The target is a bacterial helix-turn-helix domain-containing protein.

Target sequence: MSDVQETAKVIPLRPAKAAKASEAKWGTAVMNMGFAIIPSLLLRAQQRLGLNPTQLAVLLQLCDYWWDEKRKPFPSKEALSQRLGLSTRQVQRHIADLEKADLVKRIERIGRHGGKLSNTYDLSGLVKRLQALEPEFRQVEEENRQRREEVGQPRHRRRIIGRIDPTP

Starting minibinder sequence: MTSRERVEAIKRRLRRQFRELKERVRRAGEEAEQVALDGFNRIMRNLRVMVFRGELSDDDWKELISVAYPLQRDVADEVIREMRRRAQ

Predicted starting complex, target first:
Amino acid sequence: MSDVQETAKVIPLRPAKAAKASEAKWGTAVMNMGFAIIPSLLLRAQQRLGLNPTQLAVLLQLCDYWWDEKRKPFPSKEALSQRLGLSTRQVQRHIADLEKADLVKRIERIGRHGGKLSNTYDLSGLVKRLQALEPEFRQVEEENRQRREEVGQPRHRRRIIGRIDPTP
Amino acid sequence: MTSRERVEAIKRRLRRQFRELKERVRRAGEEAEQVALDGFNRIMRNLRVMVFRGELSDDDWKELISVAYPLQRDVADEVIREMRRRAQ
């Protein structure tokens, strides 16, 4: 019996194939605790972004609170401190450094009647930097793919077929 | 249960969860804001898992966060009231 049944008109809007793959990797219990979506480019570009390991960890924590493109994360310094094993002063210093690098912007969160709350963190600077870096990373990948295809071809076949006439 | 009925049931659950969260904030003392944020983030993370599993659509997500964020502001107001009460 397949997981897809001939049932009523209510059908899931999309297959859960991606969820099943993640659960195979991490287990259902772990995935039920939630997850963050982190573009691989953030990890691959760490040095180009000027991030030391601690600063990357701070950014990953901020990303773990960012689940909608229009809703900025707002963890407290205390929550970040506890998760990272750093003092709140150290967390504040690292976030200030990220802000000086234009990767994060701190936005003061004000309650409805004027009381101050923990900051909201705007990650649009990080996104903009990754978007600016993406063409360079893609170009390197394309050059490497072309190099691998050329190396994988037999020399005998290259000579018989002749050199592929490069288009301009 | 239809997709519409499921979303409406989740809205009712959200309202209950945020009422309970507000009560916990009132009892949390110095930890009021951490309790509020941990509760909110847990609720939202669970909704994101449902979207990932295909139980909720992206449109459902947008509808549900439009309900959840005003409720979070009510909890945030309670955090501020607790901070002010303790400062007196």

All structures and binding effects here are computed predictions, not measurements.

The first candidate changes binder phenylalanine 52 to isoleucine, and the predicted verdict is strongly detrimental. In the parent, the best design so far, this helix 2 ring nestles among target Ala18, Ala19, Ser22, Met31 and Phe35. The variant cannot be placed reliably, perhaps because a smaller, branched side chain underfills that site.

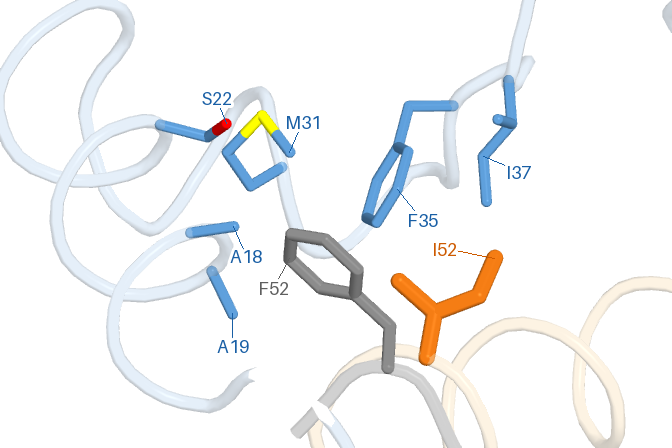
Phenylalanine 52 (gray) to isoleucine (orange), with target residues including Met31 and Phe35 in blue. Here and below, any dashes link polar atoms that lie close in one sampled model; the text counts only contacts that most of the models share.

What arginine 48 to lysine does to predicted binding is strengthen it. This helix 2 residue eases away from target Trp67, while binder Asn41 gains a hydrogen bond to that tryptophan and binder Val79 meets target Leu117. The slimmer lysine may let its neighbors settle better. This candidate becomes the parent.

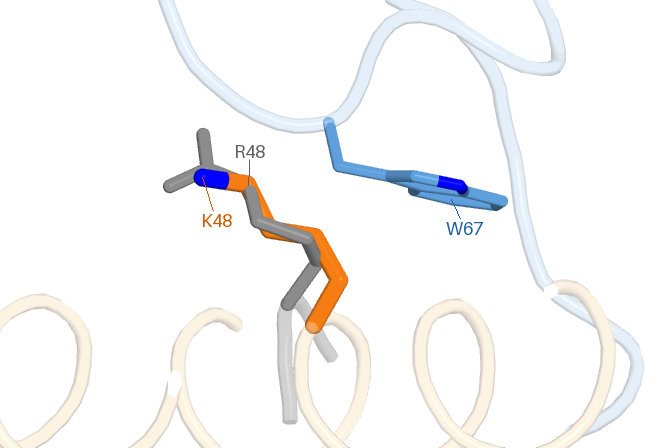
Arginine 48 to lysine, beside target Trp67.

For tyrosine 69 to alanine, modelled binding is much lower. The helix 3 tyrosine lies against target Arg71 and Phe74, whereas alanine only grazes Arg71. The hydrogen bond from binder Asn41 to target Trp67 also disappears. A methyl group probably cannot replace the ring's broad surface.

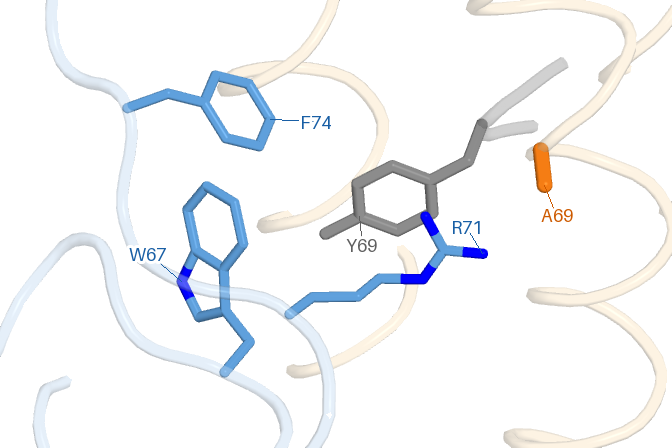
Tyrosine 69 to alanine, near target Trp67, Arg71 and Phe74.

Taken alone, arginine 53 to alanine is expected to leave the design binding far less tightly than the parent. The helix 2 arginine forms a salt bridge with target Glu23 and a hydrogen bond with target Asn32. Alanine's side chain can make neither, which may explain why no dependable complex emerges.

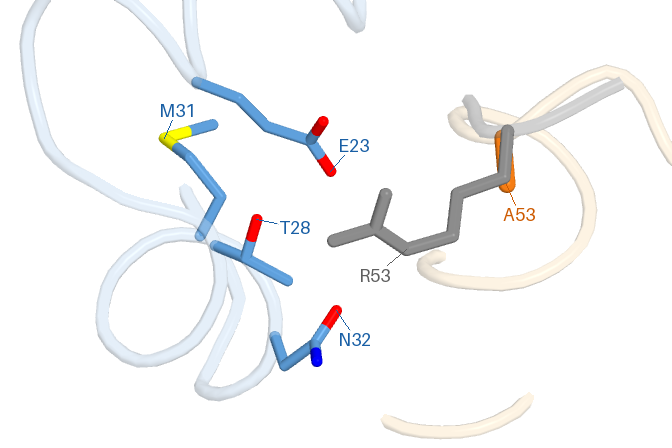
Arginine 53 to alanine, overlaid on the parent's pose near target Glu23 and Asn32.

Pairing asparagine 41 to tryptophan with phenylalanine 52 to isoleucine draws a strongly detrimental prediction. The parent's Asn41 contacts target Tyr65 and Trp67, but the variant's placement is too uncertain to describe. Since Ile52 was already very costly by itself, the tryptophan's own effect is unknown.

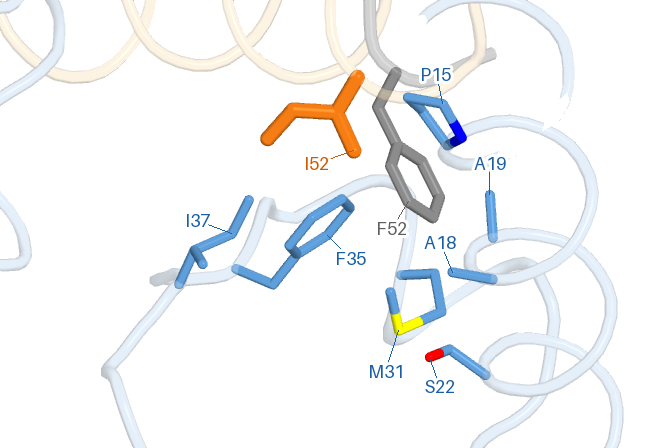
Phenylalanine 52 to isoleucine, amid target residues including Ala18, Met31 and Phe35.

What arginine 53 to glutamate does to computed binding is weaken it sharply. Again there is no trustworthy pose. An acid could repel target Glu23, the arginine's former partner, although alanine's similar result suggests that losing the arginine is damaging enough.

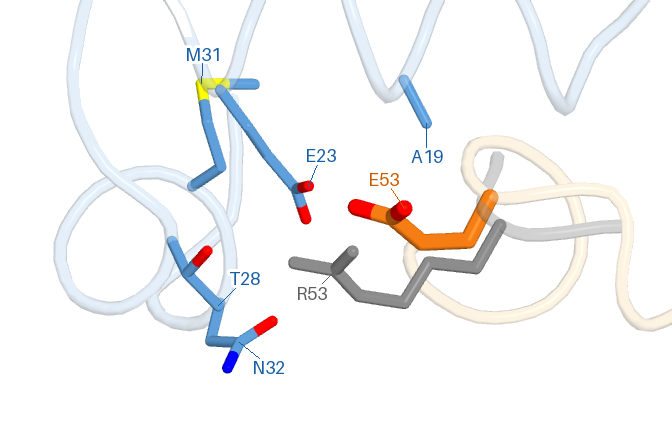
Arginine 53 to glutamate, overlaid on the parent's pose near target Glu23 and Asn32.

For glutamate 33 to phenylalanine, predicted binding is lower. The helix 2 glutamate pairs with target Arg109 and hydrogen bonds to the backbone and side chain of target Ser118. The ring instead rests against target Leu117 and Asn119, and binder Asp74 and Asp77 lose their salt bridges to target Arg112. Nonpolar bulk seems a poor trade for these polar links.

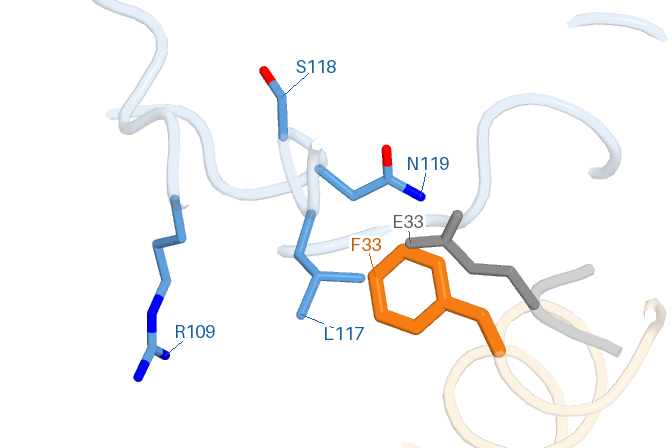
Glutamate 33 to phenylalanine, with target Arg109, Leu117, Ser118 and Asn119.

By itself, methionine 83 to arginine is predicted to give tighter binding than the parent. Near the end of helix 3, methionine merely brushes target Lys116, while arginine hydrogen bonds to that residue's backbone. Its reach and hydrogen bond donors plausibly suit an exposed loop backbone. The substitution is carried forward alongside Lys48.

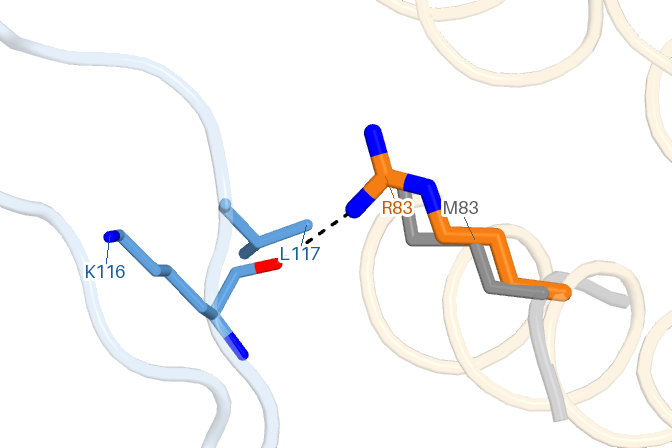
Methionine 83 to arginine, beside target Lys116 and Leu117.

The computed verdict on tyrosine 69 to glutamate is severely detrimental. Glutamate makes a salt bridge with target Arg71 but gives up the contact with target Phe74, and salt bridges to target Asp64 and Asp68 vanish elsewhere. Matching a nearby charge apparently does not compensate for removing the ring.

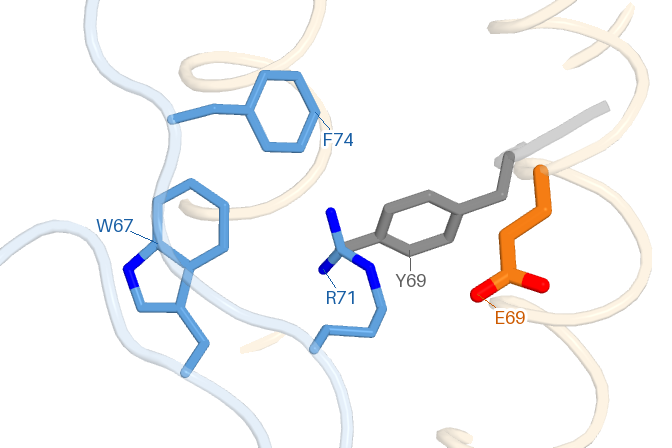
Tyrosine 69 to glutamate, near target Trp67, Arg71 and Phe74.

What arginine 27 to glutamine does to predicted binding is leave it about as is. Neither side chain at this helix 1 position keeps any contact with the target, so the interface likely has little use for the charge. The parent retains arginine.

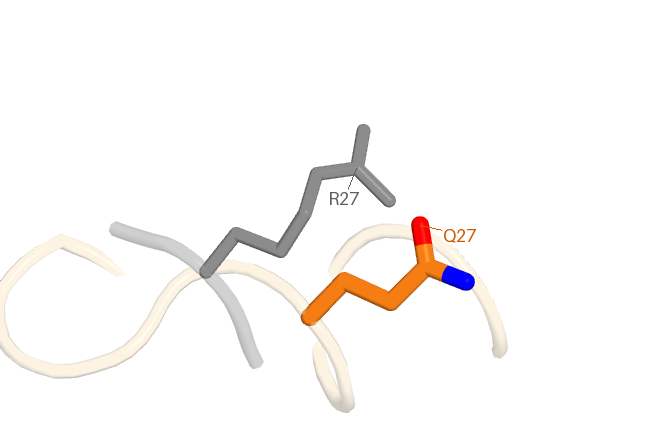
Arginine 27 to glutamine, with no target residue close enough to show.

For arginine 84 to leucine, modelled binding is roughly steady. The helix 3 arginine only skims target His113, Gly114 and Gly115, and leucine has no lasting contact. Little seems lost or gained, and the substitution is not kept.

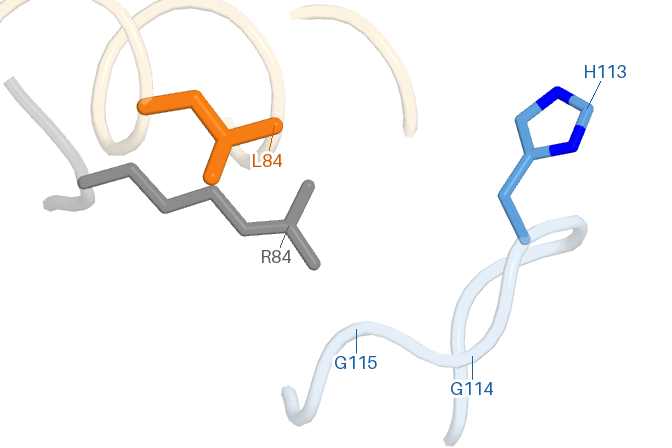
Arginine 84 to leucine, near target His113, Gly114 and Gly115.

The tyrosine 69 to glutamine variant is expected to bind far less tightly than the parent. Glutamine still lies against target Arg71, but both it and binder Leu37 miss target Phe74. Small, acidic and neutral polar replacements all forfeit the tyrosine's contact with Phe74, pointing to aromatic packing as the likely need.

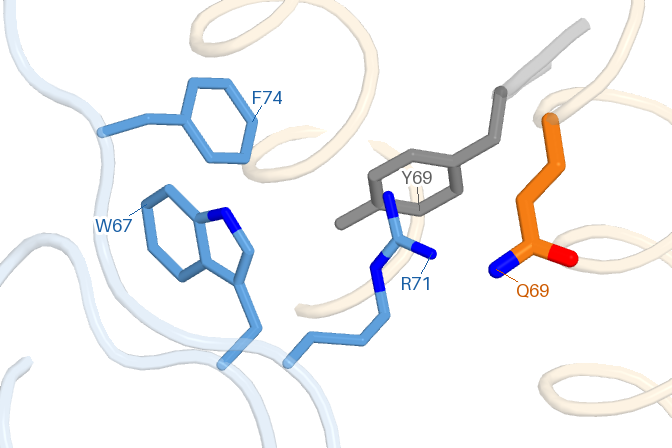
Tyrosine 69 to glutamine, near target Trp67, Arg71 and Phe74.

Lysine 62 to arginine together with isoleucine 80 to lysine, both in helix 3, is predicted to be detrimental. Position 62 loses its salt bridges to target Asp68 and Glu69 despite staying positive. Position 80 goes from packing against target Gly115 and Leu117 to scarcely reaching Leu117. Either loss could matter, and this candidate cannot separate them.

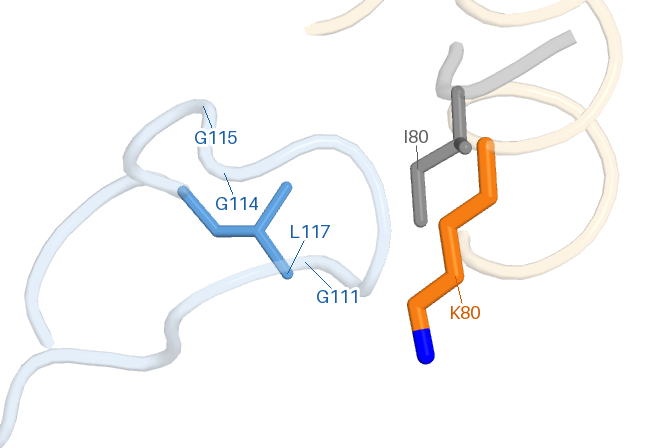
Isoleucine 80 to lysine, with target residues including Gly115 and Leu117.

What glutamine 34 to glutamate and serine 66 to aspartate jointly do to computed binding is strengthen it. In helix 2, Gln34 leans on target Glu78, whereas Glu34 hydrogen bonds to target Ser76 while sitting near Glu78's like charge. In helix 3, Ser66 has no stable partner, but Asp66 forms a salt bridge with target Arg71.

Elsewhere, binder Asp77 and Arg84 gain hydrogen bonds to the target backbone, while binder Asp38 and Arg45 lose links to target Ser76 and Asp64. The gains appear to outweigh the costs, though neither substitution can claim the credit alone. Both enter the parent.

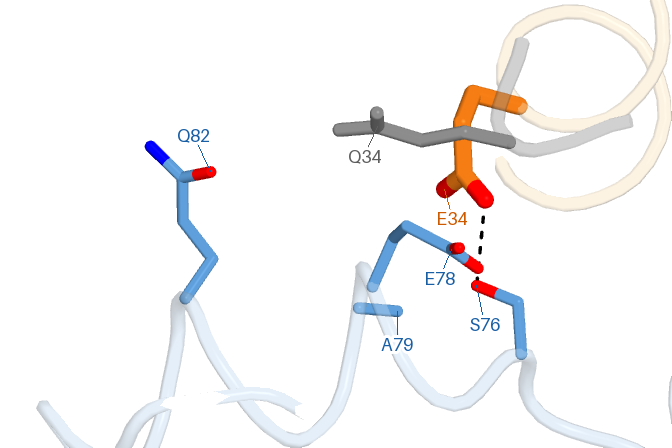
Glutamine 34 to glutamate, with target residues including Ser76 and Glu78.

For glutamine 72 to methionine with alanine 76 to glycine, predicted binding is about level. In helix 3, methionine sits against target Phe74 as glutamine does, and position 76 stays at the fringe of target Leu117. Such similar contacts fit the outcome, and the parent stands.

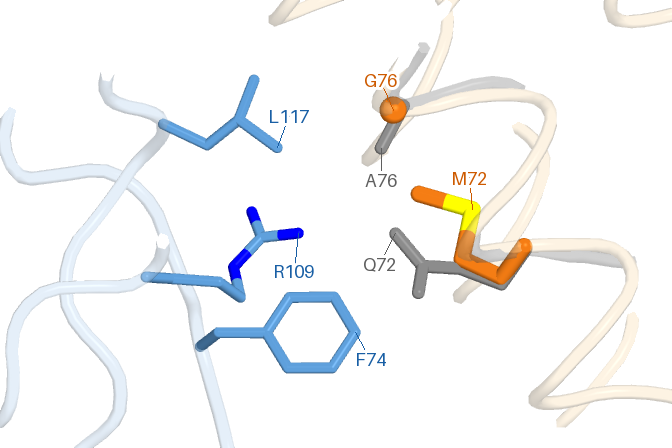
Glutamine 72 to methionine and alanine 76 to glycine, near target Phe74, Arg109 and Leu117.

The best design carries glutamine 34 to glutamate, arginine 48 to lysine, serine 66 to aspartate and methionine 83 to arginine. It is predicted to bind far better than the start, with a confidently modelled interface.

Final sequence: MTSRERVEAIKRRLRRQFRELKERVRRAGEEAEEVALDGFNRIMRNLKVMVFRGELSDDDWKELIDVAYPLQRDVADEVIRERRRRAQ

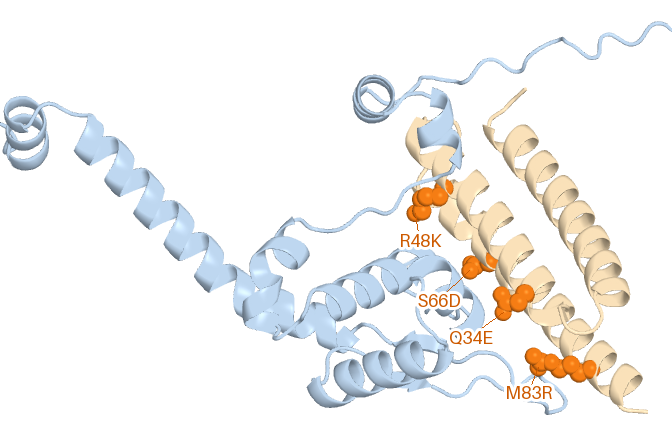
The final complex, with the target pale blue, the binder pale orange and the substituted side chains as orange spheres.

Against this target, the predictions favor aromatic anchors: binder Phe52 in the site around target Met31 and Phe35, and binder Tyr69 against target Arg71 and Phe74. They also favor complementary charges, with binder Arg53 facing target Glu23 and binder Glu33 facing target Arg109. Lysine is preferred to arginine at binder position 48, and arginine to methionine at 83, where it reaches the target backbone. Binder Glu34 with Asp66, and Lys62 with Ile80, are supported only as pairs.

Binder positions 27, 72, 76 and 84 tolerate the changes tried without predicted gain. What the predictions discourage is replacing the aromatic anchors with smaller, nonaromatic side chains, removing or reversing the charge at 53, and exchanging the polar network at 33 for hydrophobic bulk.